User: I have a 93-residue minibinder aimed at a bacterial Imm33-like domain-containing protein.

Target: MTVVSEQIKECQDQNSIPIFPLFNQMIVISEGVLEGDFVDAVRYPSPQHMTGWWLTTNLYNNDIKTLKTIHYHHLAFKRPDLIKYLALPFGFRFLSENKMIWFDEGVLS

Starting binder: ETAEELLRSIETAERMNELNYAFIAFLELLRFESEEPEEFEKIFGEKKVMDAVNAQKFVDGQDDPLGLTDEEIKKFFLDNLKILRKRLSKALS

Computed backbone of the complex, before any changes:
Amino acid sequence: MTVVSEQIKECQDQNSIPIFPLFNQMIVISEGVLEGDFVDAVRYPSPQHMTGWWLTTNLYNNDIKTLKTIHYHHLAFKRPDLIKYLALPFGFRFLSENKMIWFDEGVLS
Amino acid sequence: ETAEELLRSIETAERMNELNYAFIAFLELLRFESEEPEEFEKIFGEKKVMDAVNAQKFVDGQDDPLGLTDEEIKKFFLDNLKILRKRLSKALS
């Protein structure tokens, strides 16, 4: 199954239409994400240059100043295990440790 | 299976001539390497072919790839993917 097919399947399983991240869009990450830690992810409505994804780990202390942005293509290279979730539309969340996926209406407001 | 999917993905990227399709083909390359490492090595293990694989990994691994424009990055990926497509076509024929 291809990378794109896995993304489509995850969206189909959630009865949702995929919104694919693009090569040069930016993604928000905390410490630990590029190091391979388990991720808590939220996709916020966002400007076109942002994927909308914020990826955090247990090393994140809720201080927004510690977050950084990187290009989606760099994240995808470093964390190929996450790619299948990343086409889920705005409002979706997932936990990478137990592969839990859900829609959170509060994200959209 | 995975090698054939990669071949089709490269052919699509060449036809579309778009950065995001070239990137998708590169992600399929990484997936093939991860899922079928012995077959990957059999097909791509020659030095000049692996140089094309490693060059793409190096560019993608930079958070700001060398100050290149999207068009330059696209051309770079497509040029290296063409090397891989030719090897794949030969191996699968």

How does it sit?

Reply: Binder helix 2 supplies much of the interface. Its F23, F26, L27 and L30 cover a largely hydrophobic surface formed by target V3, F23, Y72, H73, F77 and I83, while its E28 and R31 hold the target's N-terminal end. Helix 4 and the following loop meet target H71, H73 and H74, and helix 5 reaches target F23 and N24. All structures and binding effects here are computed rather than measured, so they may be mistaken.

User: What does L27F do, in helix 2?

Reply: Predicted binding is greatly reduced. Leucine fits against target V3 and I83, whereas the variant has no reliable placement. The ring may be too bulky, and L27 stays.

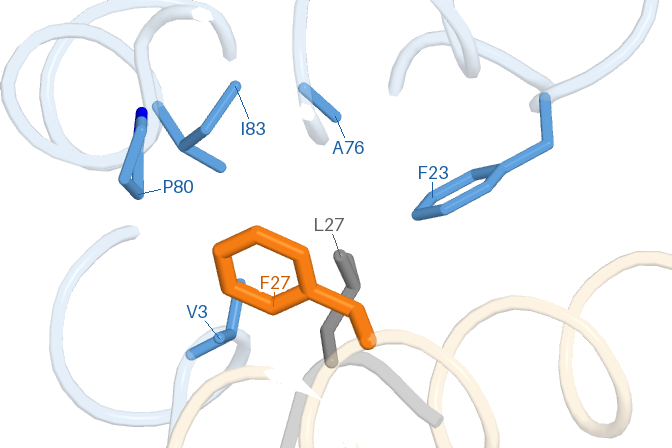
L27F beside target V3, F23, A76, P80 and I83, with the old side chain gray, the new one orange and target residues blue. Here and below, any dashes link polar atoms that lie close in one sampled model; the description keeps to bonds found in a majority of the models.

User: And R31K, a turn further along?

Reply: The modelled interaction gets stronger. Lysine keeps arginine's salt bridge to target E6 and hydrogen bond to the target M1 backbone. Packing against M1 is lost, as is that of binder D60 against target H73, so the contacts don't explain the gain. This becomes the best design so far.

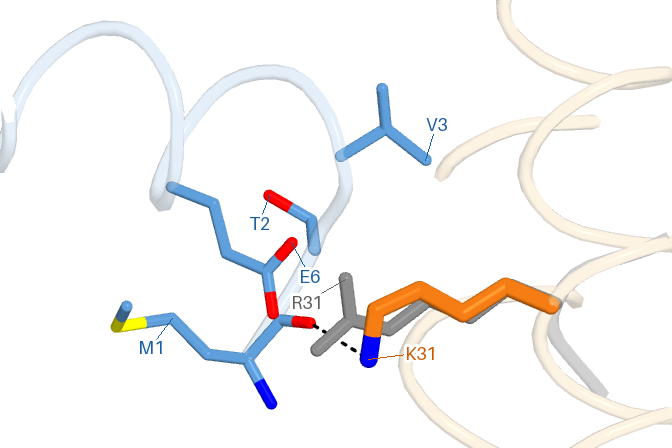
R31K with target M1, T2, V3 and E6.

User: What about D70A in helix 5?

Reply: It is expected to be a weaker binder. Aspartate hydrogen-bonds to target N24, which alanine only grazes. Losing that bond probably accounts for the drop, and D70 is kept.

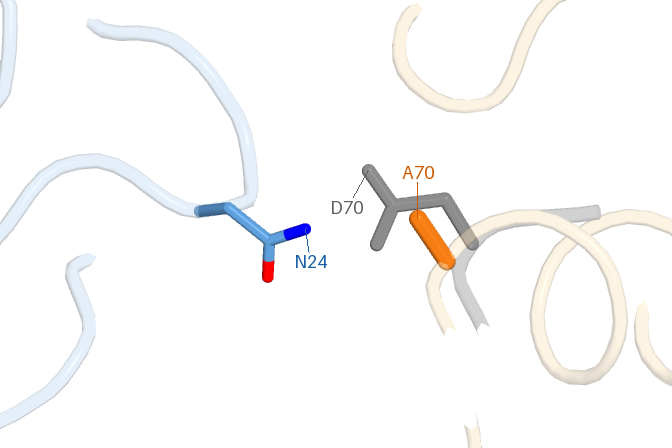
D70A next to target N24.

User: How does L27R fare?

Reply: It is strongly disfavored by the calculation and is dropped. No dependable pose emerges, plausibly because a long, charged side chain suits target V3 and I83 much less than leucine does.

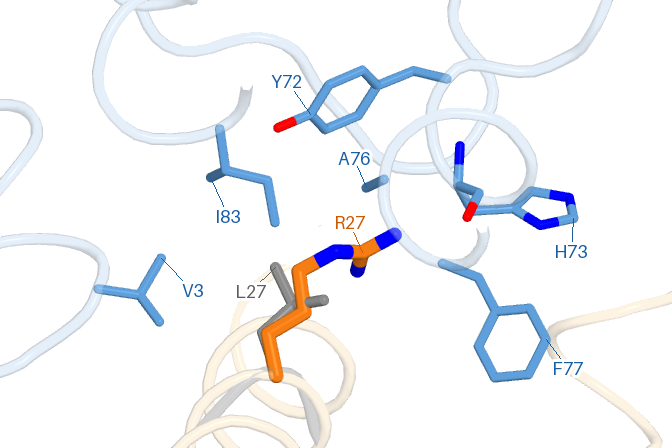
L27R overlaid on the earlier pose, among target V3, Y72, H73, A76, F77 and I83.

User: And its neighbor, with E28I?

Reply: That variant is far less likely to bind, by the model. Glutamate lies against target T2 and V3 and hydrogen-bonds to the V3 backbone. An isoleucine side chain cannot make that bond, which may be why its binding position is uncertain. E28 stays.

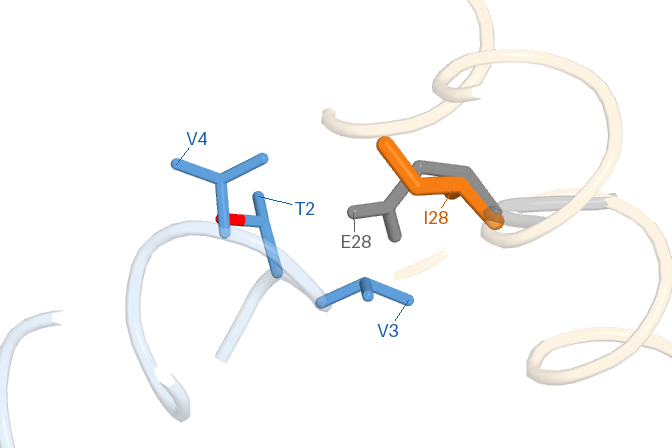
E28I superimposed on the earlier pose, with target T2, V3 and V4.

User: What happens with D60A in helix 4?

Reply: Predicted binding is greatly improved, and A60 joins K31 in the best design so far. Both aspartate and alanine touch target F77 and bond through their backbone to target H73, so the contacts offer no explanation. Perhaps alanine avoids the cost of partly burying a charge beside an aromatic ring.

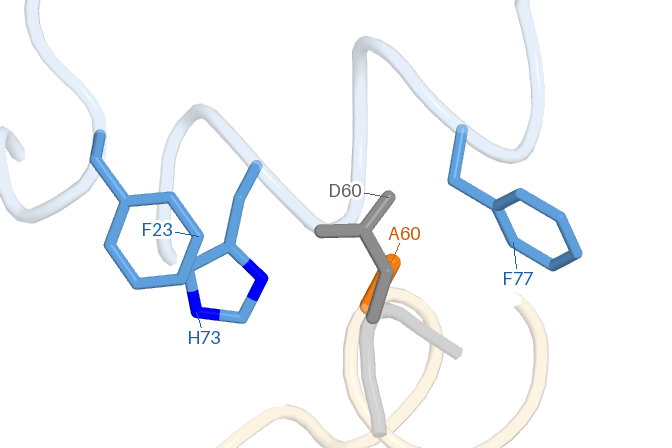
D60A near target F23, H73 and F77.

User: Back in helix 2, what about K31Y?

Reply: The modelled interaction gets much weaker. Tyrosine hydrogen-bonds to target E6 but gives up the salt bridge and the bond to the target M1 backbone. Those losses seem to outweigh relief from a like-charge pairing of binder E35 with target E6. Lysine remains.

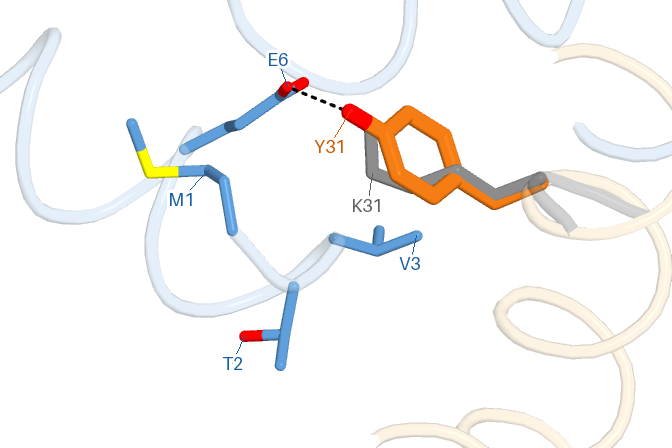
K31Y with target M1, T2, V3 and E6.

User: And E5S in helix 1?

Reply: Predicted binding is essentially unchanged. Glutamate rests against target M1 and T2, while serine hardly reaches T2, suggesting that this packing contributes little. The design keeps E5.

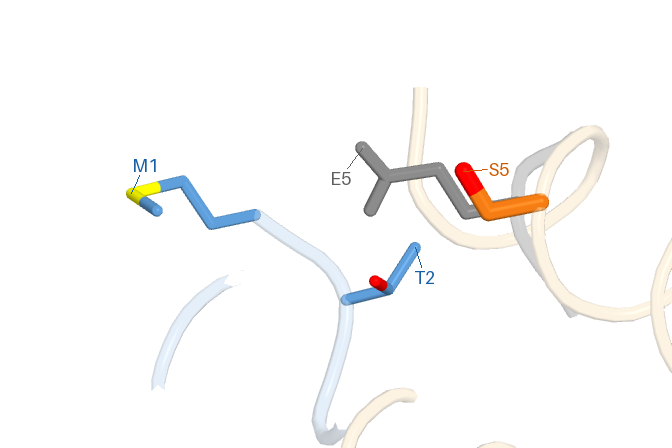
E5S beside target M1 and T2.

User: What does the mutation L27I give?

Reply: It is expected to be a much weaker binder, so leucine stays. Isoleucine still touches target V3 and I83, leaving the drop unexplained by contacts. Branching nearer the backbone may fit the helix or the target surface less well.

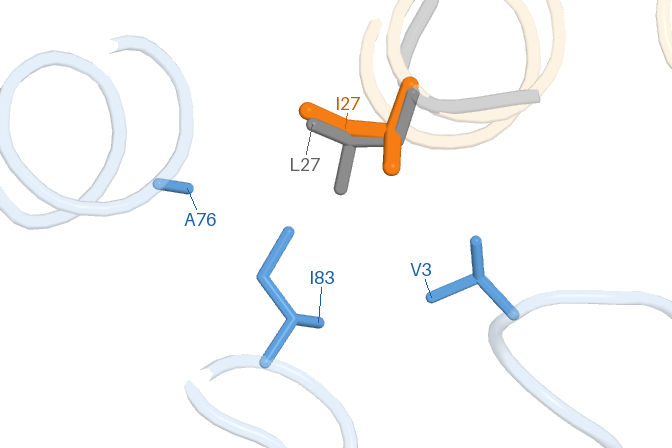
L27I against target V3, A76 and I83.

User: And L27D?

Reply: The calculation heavily disfavors it, and it is set aside. The binder cannot be placed with confidence, probably because a short, charged group replaces leucine's hydrophobic contact with target V3 and I83.

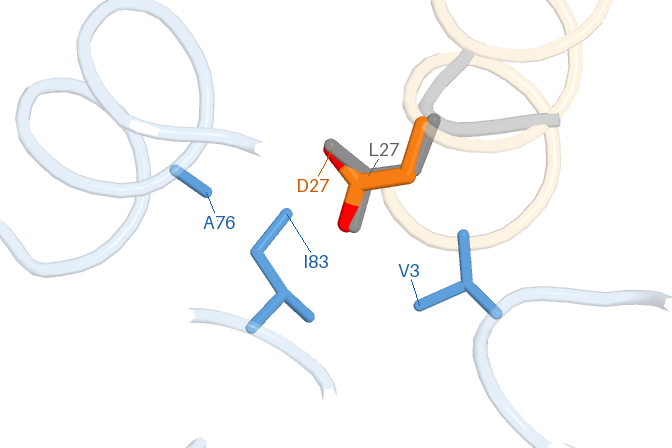
L27D with target V3, A76 and I83.

User: How about N20I, earlier in helix 2?

Reply: Predicted binding is sharply reduced. Asparagine touches target L22 and hydrogen-bonds to the backbone of target F23, whereas isoleucine merely brushes L22. That polar anchor appears important, and N20 is retained.

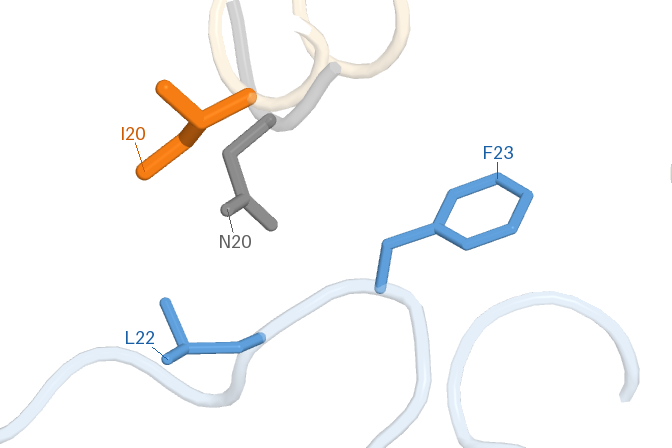
N20I beside target L22 and F23.

User: What does P65N do in the loop after helix 4?

Reply: It makes the design more likely to bind, by the model. Proline has no consistent target contact at this stage, while asparagine hydrogen-bonds to target N24 and H73. That apparently outweighs a lost bond between the binder G61 backbone and target H74. N65 is carried forward.

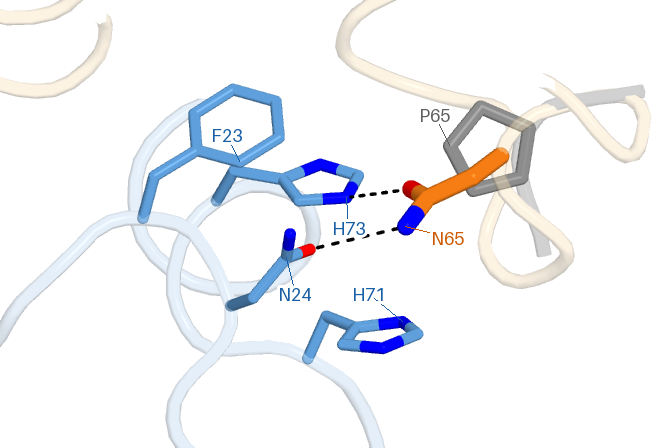
P65N among target F23, N24, H71 and H73.

User: And D63W in the same loop?

Reply: The modelled interaction becomes far weaker. Aspartate lies against target I70 and hydrogen-bonds to target H71 and H74; tryptophan instead leans on target F23 and H73. Binder D64 gains a bond to H71, but binder A60 and N65 lose their hydrogen bonds to the target. The large ring seems to disrupt the polar network, so D63 stays.

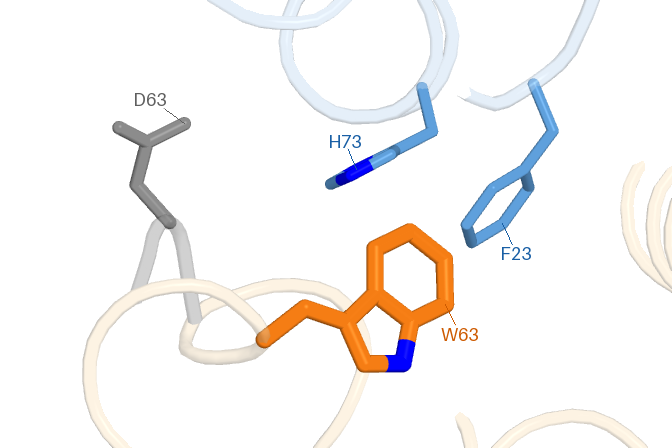
D63W with target F23 and H73, the old binder overlaid on the new pose.

User: What comes of A60L in helix 4?

Reply: It is strongly disfavored by the calculation, and alanine stays. Leucine adds packing against target F23 and H73, and its backbone bond shifts from H73 to target H74. Meanwhile binder D63 loses its bond to H74, and binder N65 its bond to target N24. The added bulk may displace the loop.

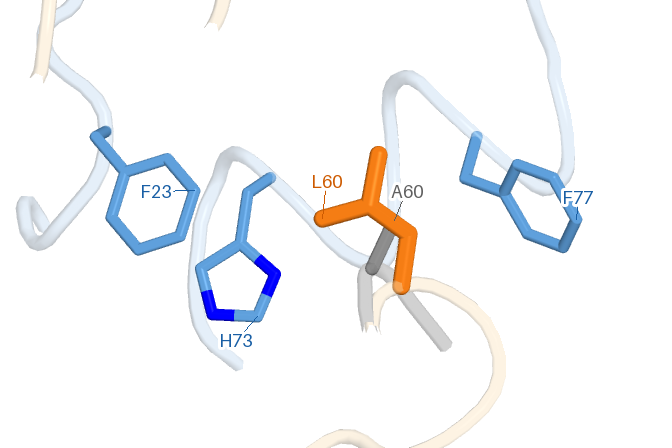
A60L near target F23, H73 and F77.

User: What about E1I, at the binder's N-terminus?

Reply: This is expected to be a stronger binder and becomes the best design so far. Glutamate makes no lasting contact, whereas isoleucine settles against target T2. Binder E28 also gains a bond to the target V4 backbone, although binder L27 loses touch with target V3. A closer fit at the target's N-terminal end may be responsible.

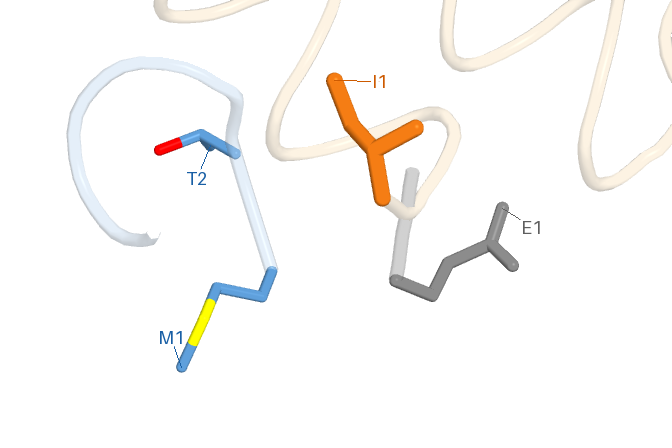
E1I with target M1 and T2, the old binder superimposed on the new pose.

User: Suppose the next step is N65G, in the loop?

Reply: Predicted binding is reduced. Glycine has no side chain to bond with target N24 and H73, and a new bond from binder D63 to target H71 apparently does not compensate. N65 is kept.

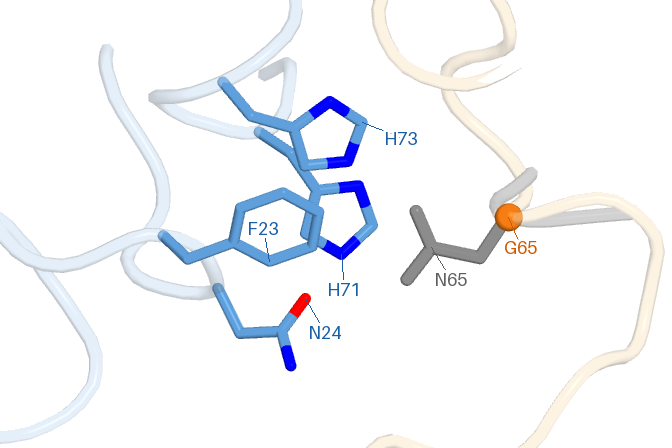
N65G among target F23, N24, H71 and H73.

User: And F23H in the binder's helix 2?

Reply: The variant is less likely to bind, by the model. Histidine still meets target F23, Y72 and H73 but misses target A76. Binder D63 also trades a bond to target H74 for one to H71. The smaller, more polar ring probably suits this patch less well, so phenylalanine stays.

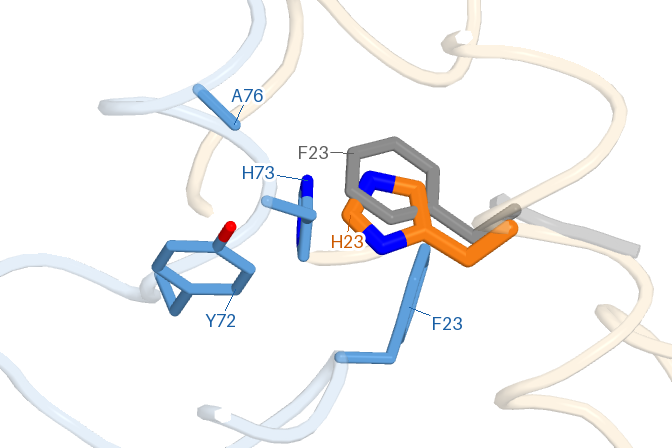
Binder F23H against target F23, Y72, H73 and A76.

User: Which design comes out best overall?

Reply: The one carrying E1I+R31K+D60A+P65N. It is expected to be a much stronger binder than the start, and its interface is modelled with confidence.

Its sequence: ITAEELLRSIETAERMNELNYAFIAFLELLKFESEEPEEFEKIFGEKKVMDAVNAQKFVAGQDDNLGLTDEEIKKFFLDNLKILRKRLSKALS

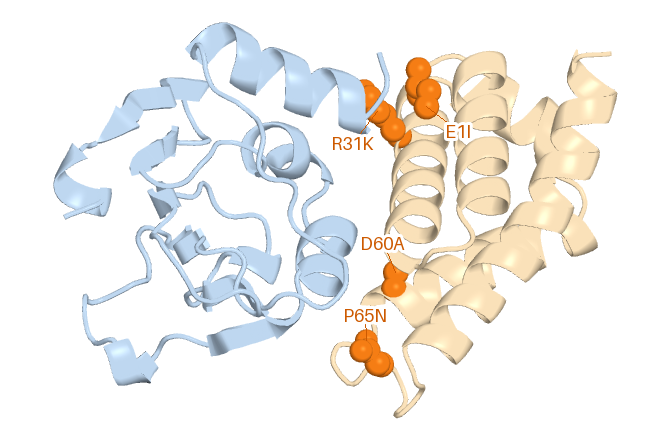
The whole final complex, with the target pale blue, the binder pale orange and side chains that differ from the start as orange spheres.

User: So what does this target want from a binder?

Reply: The predictions favor a closely fitted hydrophobic center. Binder position 27, facing target I83, prefers leucine by a wide margin over phenylalanine, isoleucine, arginine or aspartate. Binder position 23 does better with phenylalanine than histidine. At binder position 60, beside target F77, small nonpolar alanine is favored over both charged aspartate and larger leucine.

Around that center, they favor polar side chains with specific partners. Binder N20 and E28 bond to the target backbone, and binder K31 pairs with target E6, doing better than arginine or tyrosine. Binder D63 engages target H71 and H74, binder N65 bridges target N24 and H73, and binder D70 also holds N24. At the edge near target T2, isoleucine is favored over glutamate at binder position 1, while position 5 tolerates serine.

By the model, the things to avoid are charge or altered shape in the hydrophobic center, bulk at binder positions 60 and 63, and swapping a hydrogen-bonding anchor for a residue that cannot make its bonds.